Mutating a nanobody against a Flammeovirga ComF family protein

The starting design is a 114-residue nanobody that meets its target, a ComF family protein from Flammeovirga, with all three CDR loops and part of its framework.

Target sequence: MLTLSKVFNSICYTIFPPTCLHCEELLRSGEEYLYFSCYAELPLNNGSWISPQQNNIRDRLDQEVNMATSLFFYTSDNIVQSLIHHLKYKDLPKIGAWMVDHFVFPCDSIYSKSIDLITSIPLHPKKQKQRGYNQLDKFCERLSKRWDVQYDPEVLIRKKHSTSQTKKSKIERLKSLEGVFEINASKRKNIQKKHILIIDDVITTGSTIKSVTYLLKEGGVNDVSILSMSVVF

Starting nanobody: QVQLQESGGGLVQAGGSLRLSCAASGSNFEYLPAGWYRQAPGKQREFVAISYFEHEPYAGSVKGRFTISRDNAKNTVYLQMNSLEPEDTAVYYCNVRDGLSRYWGQGTQVTVSA

Folding the sequences together gives this model.
Amino acid sequence: MLTLSKVFNSICYTIFPPTCLHCEELLRSGEEYLYFSCYAELPLNNGSWISPQQNNIRDRLDQEVNMATSLFFYTSDNIVQSLIHHLKYKDLPKIGAWMVDHFVFPCDSIYSKSIDLITSIPLHPKKQKQRGYNQLDKFCERLSKRWDVQYDPEVLIRKKHSTSQTKKSKIERLKSLEGVFEINASKRKNIQKKHILIIDDVITTGSTIKSVTYLLKEGGVNDVSILSMSVVF
Amino acid sequence: QVQLQESGGGLVQAGGSLRLSCAASGSNFEYLPAGWYRQAPGKQREFVAISYFEHEPYAGSVKGRFTISRDNAKNTVYLQMNSLEPEDTAVYYCNVRDGLSRYWGQGTQVTVSA
């Protein structure tokens, strides 16, 4: 017997049938976001799960993080680009939780007993207003539930504009040139001596992660690791 | 580097069954998506089924008739093909994915006679 919710969903599917976020084929019963051929073609970064301390992500980060992993390889016009685009711009934040449910379990043995705290890269305030959500939150919340590890999205914040570069020390210039982040003062005591897992959606050059890793270690964090949804290949 | 060896192809009458096997070399097979594609003469290679972790997507044309399975201890993926039709006649290729790399077997012929 159909419930009222199932009747409503049936009517909506007749008018607005769900389609693949990449190839636009009609989705079959039990499929979410991706048609079966696109789902089967997802470029998994399984090498990073097998060797989280020895891989090209960690090399790109100058070995400054303890472990580095990603779910997917990101390339121009691939399926992962389509997923990330919809996550960021098309009001589909639940893609993040879906990624955890479908693809994270190889990372369980890596992180579930070694990580003290999960945090995310904060969204620029202008983009937060435009989107109305942080695209990382559903992913991080689902990881937090899965691994029973606290998620605190407020460990890192974007700082306001700083003073002129002409009077800054070399270290202060590096911080100004590479990133605009600071540790939330109210969280500094809670992060002391912890192993923090940073979550990001796409690792490109790695400069953001290196900047944040430096700040966290300077702030008393013991270890920093990274899990991203994807890495540019 | 992954090396793949298919077996189990042959000639069968319509309505019959075959089981294909693909043995993979290398370590970490349990983390690698493994599956089957097929290519009929004069046509492009098409997806049949893939197995990774708890997920087993199938092409619509074979769903309900074909079953993929794997034995990670033997580094082997299987395709059980039931209710075969002449339209299933093709060379069947084993495929294993390791990141962006795709590894293919040499193929095994399946011929379904009317």

Numbering is sequential along each chain, with no antibody scheme. The nanobody's framework and CDR2 cover the target helix bearing F36, Y39, A40 and E41, and CDR2 extends to a largely hydrophobic patch around target F103 and F105. CDR1 touches target L44 and I50, while CDR3 spans target E41, N46 and F73.

All structures here, and the effect of every mutation, are computed rather than measured. Each variant is built on the best design so far, called the reference, and compared with it.

1. What comes of L32A, R97Y and D98N together? Nanobody L32 only grazes target N46, D98 hydrogen-bonds to it, and R97 bonds to the backbone of target A40, E41 and L42. Prediction: Computed binding goes down, and the mutations are dropped. The variant has no dependable placement. Losing a positive charge beside target E41 may contribute, but the three effects cannot be separated.

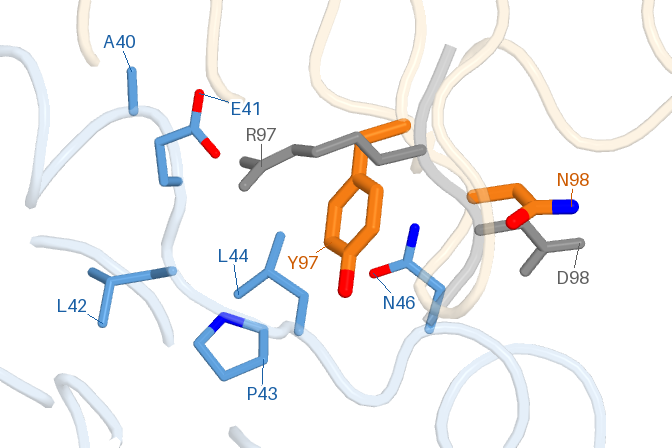
R97Y and D98N near target E41 and N46, with old side chains gray, new ones orange and target residues blue. In every panel, a dashed line is a polar contact in that particular model; only those that persist from model to model count as bonds in the text.

2. How does the nanobody respond to P33K, F53L and L100I? Its P33 rests on target L44, F53 on target W49, F105 and P106, and L100 on target F73 and F233. Prediction: This is a far poorer predicted binder, with no clear position on the target. A charged lysine may be ill suited to the greasy L44, though it is not tested alone.

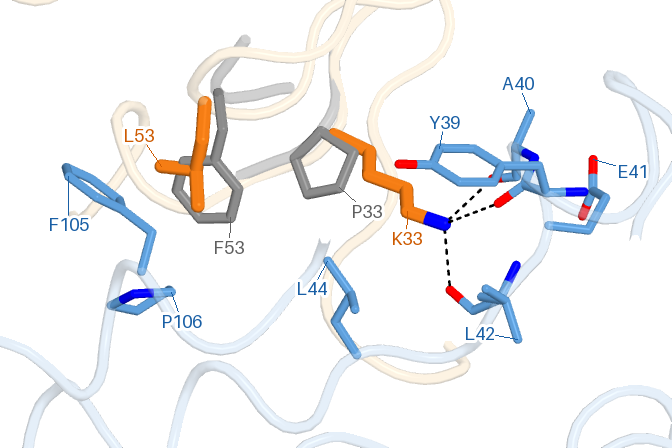
P33K and F53L with target L44, F105 and P106.

3. What if F53L is paired with G99S? Nanobody F53 lies in the hydrophobic patch, and the backbone of G99 hydrogen-bonds to target N46. Prediction: Computed binding falls sharply and the fit becomes uncertain, so the reference stays. Glycine allows tight approaches and unusual backbone angles that serine may not, but either mutation could be responsible.

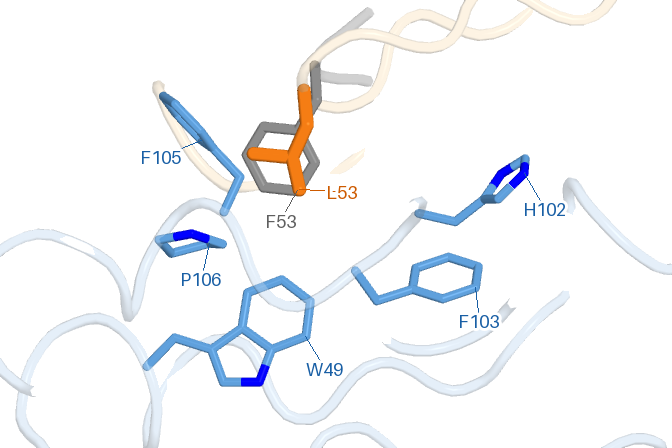
F53L among target W49, F103, F105 and P106.

4. What does R97K do alone? The nanobody's arginine lies against target E41 and bonds to the backbone of target A40 through L42. Prediction: Computed binding holds about level, and the mutation is not adopted. Lysine stays against E41 without those bonds. Nanobody L100 gains target T75, while F53 loses target W49. The backbone bonds appear dispensable, at least while a long, positive side chain remains.

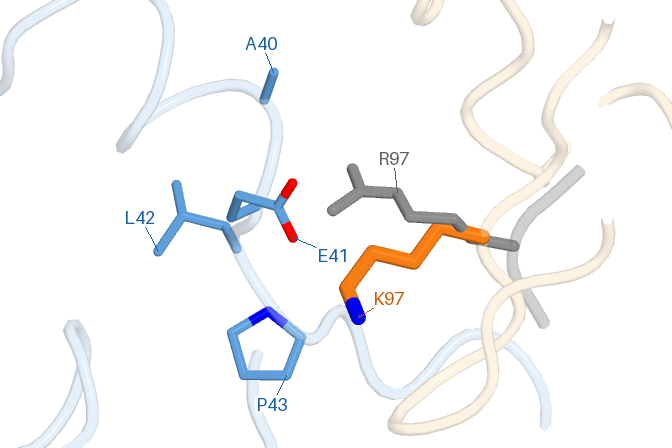
R97K beside target A40, E41 and L42.

5. How do I50V and Y52D fare in CDR2? Nanobody I50 touches target A40, and Y52 nestles against target L44 and F103. Prediction: The result is a much poorer predicted binder that lacks a reliable placement, and it is set aside. Replacing a ring with a carboxylate among nonpolar side chains is plausibly costly, and the shorter valine may add to the loss.

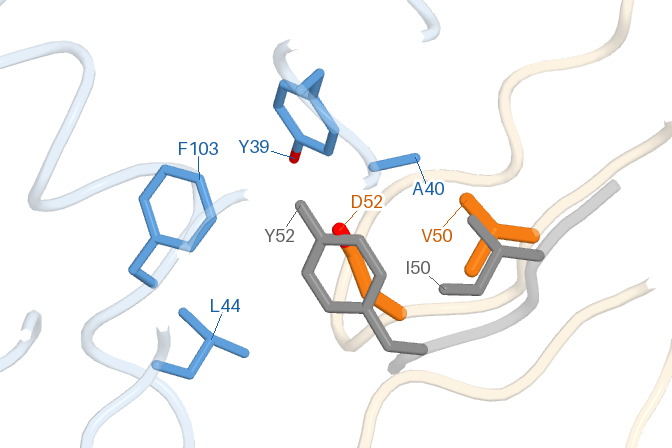
Y52D and I50V near target A40, L44 and F103.

6. What follows from G99T and R102N? Nanobody G99 makes its backbone bond to target N46, and R102 forms a salt bridge with target E41. Prediction: Computed binding drops steeply, leaving the reference in place. No trustworthy complex emerges. Asparagine cannot supply the charge pairing, and branched threonine may crowd the loop, so either could matter.

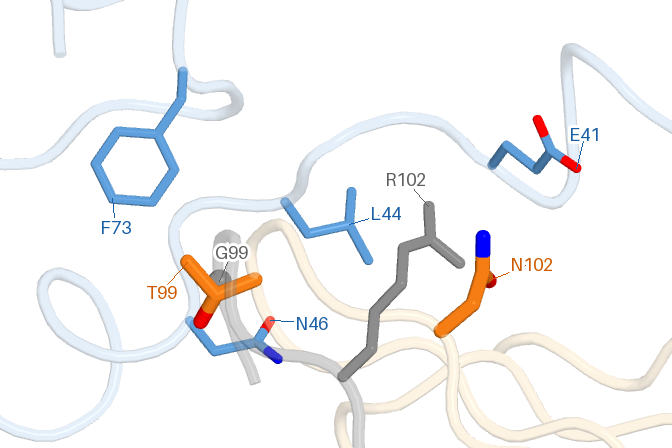
G99T and R102N with target E41, N46 and F73.

7. Where do P33W, I50D and G99W lead? The original nanobody residues contact target L44, A40 and N46, respectively. Prediction: They give a far poorer predicted binder whose position is unresolved, and none is retained. Bulky rings replace compact residues and a charge replaces a nonpolar contact, any of which might disrupt the fit.

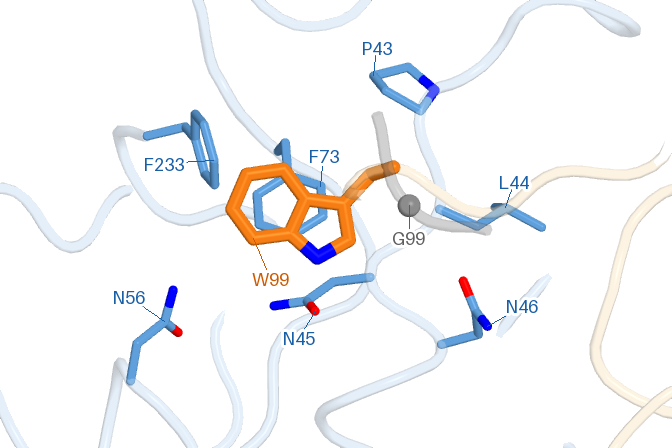
G99W, laid onto the reference's pose, near target L44, N46 and F73.

8. What is the effect of N28F with H55N? Nanobody N28 touches target I50, while H55 leans on target H102 and hydrogen-bonds to its backbone. Prediction: Computed binding goes up, and this variant becomes the reference. Nanobody F28 offers target I50 a nonpolar ring. N55 preserves the backbone bond and also touches and hydrogen-bonds to target Y39. Both changes make chemical sense, but their shares are unknown.

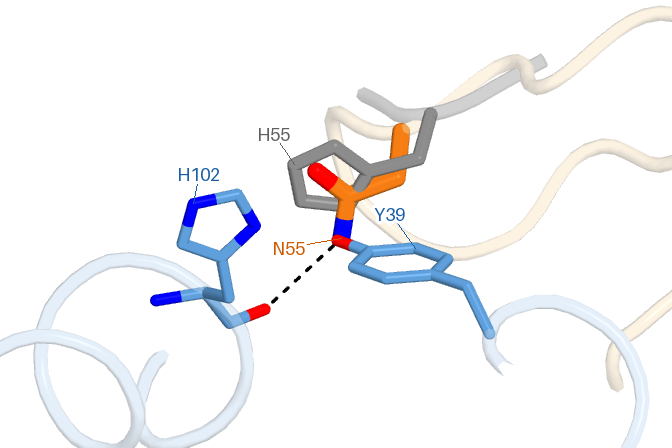
H55N between target Y39 and H102.

9. What about P57Y by itself? This nanobody proline sits against target Y39. Prediction: The variant is a poorer predicted binder and is not kept. The tyrosine touches target F36 and Y39 and hydrogen-bonds to target E31, and nanobody Y52 gains target W49. However, nanobody F53 loses W49 and N55 loses its bond to Y39. In this setting, the rearrangement of CDR2 may cost more than the ring adds.

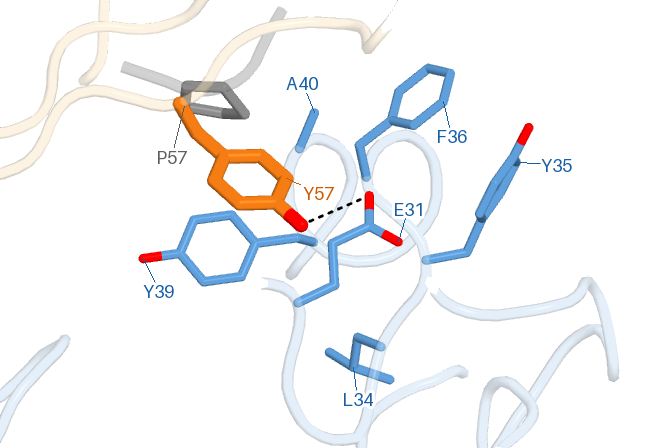
P57Y near target E31, F36 and Y39.

10. How does D98Y play out? The nanobody's aspartate hydrogen-bonds to target N46. Prediction: This is a better predicted binder and the new reference. The tyrosine gives up that bond and settles against target G47 and I50, while the backbones of nanobody Y31 and R97 gain bonds to N46. The ring probably covers this surface more usefully than a small charged group, with the backbone satisfying N46 instead.

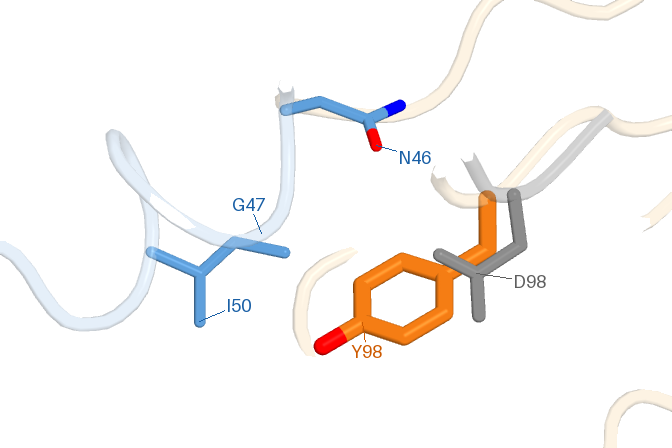
D98Y with target N46, G47 and I50.

11. What happens when F53L accompanies L100R? Nanobody F53 contacts target W49, F105 and P106, and L100 contacts target F73 and F233. Prediction: Computed binding goes down, so the reference stands. Nanobody L53 now meets target F103 and P106, and Y31 loses its hold on target W49. R100 still reaches both of the leucine's partners, but its charge may suit their rings less well.

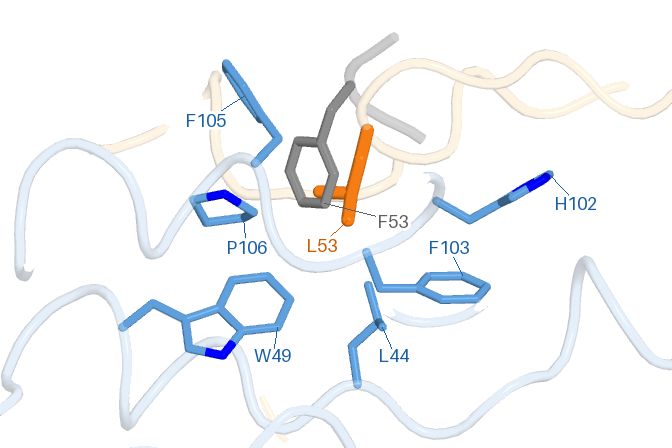
F53L amid target W49, F103, F105 and P106.

12. How do E54G, N55H and Y98D combine? Nanobody E54 touches target F105, N55 engages target Y39 and the H102 backbone, and Y98 covers target G47 and I50. Prediction: They make a poorer predicted binder and are discarded. Nanobody G54 has no lasting contact, and H55 only rests on H102. D98 bonds to target N46 again, but the backbone bonds from nanobody Y31 and R97 disappear. Undoing D98Y likely explains some of the decline.

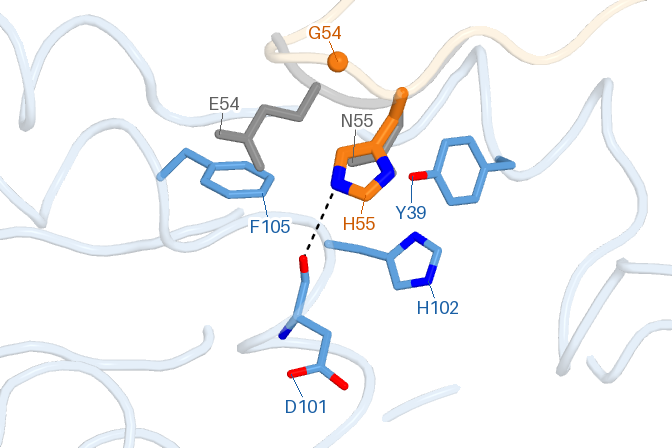
N55H and E54G near target Y39, H102 and F105.

13. What does F53L do without companions? The nanobody's ring again starts against target W49, F105 and P106. Prediction: Computed binding is essentially unchanged, and the reference keeps F53. Leucine finds target L44, W49 and F103; nanobody N55 gains a bond to target H102, and Y31 loses W49. The patch seems to accept either hydrophobic residue. This points toward L100R as the liability in variant 11 and, less directly given the different reference, G99S in variant 3.

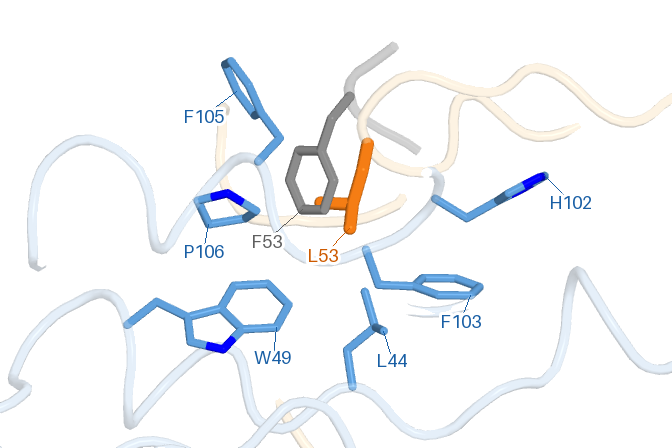
F53L with target L44, W49 and F103.

14. What results from P33I, P57Y and R97K together? Nanobody P33 touches target L44 and P57 touches target Y39, while R97 lies along target E41 and bonds to N46 and the A40 to L42 backbone. Prediction: Computed binding goes up, and all three are carried forward. Nanobody I33 spans target A40 and L44, Y57 meets target E31, F36 and Y39, and K97 retains only E41. Nanobody Y52, N55 and R102 gain contacts with target F105, H102 and A40, respectively, while Y37 loses E41, F47 loses A40 and F53 loses P106. Fuller nonpolar coverage by I33 is a plausible help, but it is never isolated. P57Y lowered computed binding alone, so its effect may depend on its neighbors.

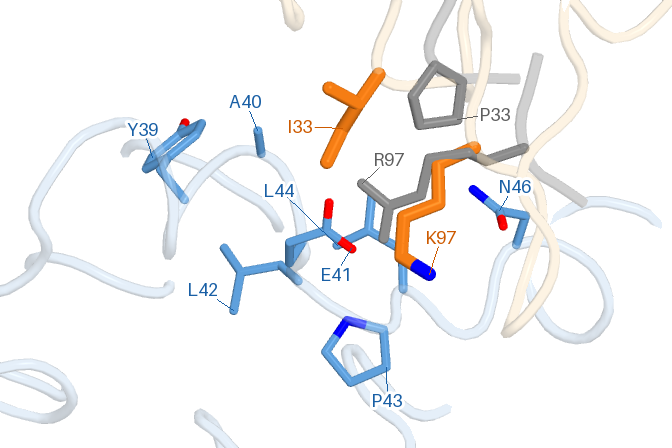
R97K and P33I near target A40, E41 and L44.

Variant 14 is the best design overall, carrying N28F, P33I, H55N, P57Y, R97K and D98Y. It is a far better predicted binder than the start, though its modelled interface is only moderately certain.

Final nanobody: QVQLQESGGGLVQAGGSLRLSCAASGSFFEYLIAGWYRQAPGKQREFVAISYFENEYYAGSVKGRFTISRDNAKNTVYLQMNSLEPEDTAVYYCNVKYGLSRYWGQGTQVTVSA

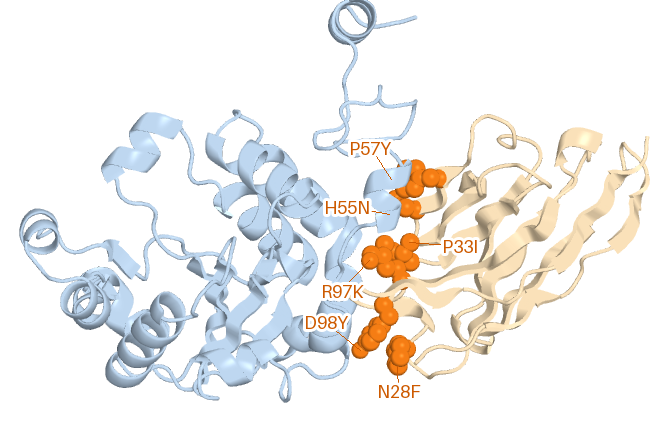
The final complex, with the target pale blue, the nanobody pale orange and side chains that differ from the start as orange spheres.

For this target, the predictions favor broad nonpolar coverage with a few polar anchors. The clearest single gain comes from tyrosine at nanobody position 98, against target I50. The best design also sets F28 on that residue, I33 and nanobody I50 on target A40, Y52 on target L44 and F103, and L100 on target F73. Nanobody position 53 accepts phenylalanine or leucine, while tyrosine at 57 appears to depend on context.

On the polar side, the predictions favor nanobody R102 and either arginine or lysine at 97 facing target E41, asparagine at 55 beside target H102, and backbone bonds to target N46. They argue against replacing nanobody G99 or putting charges at 33, 50, 52 or 100, although each of those warnings comes from variants with several mutations.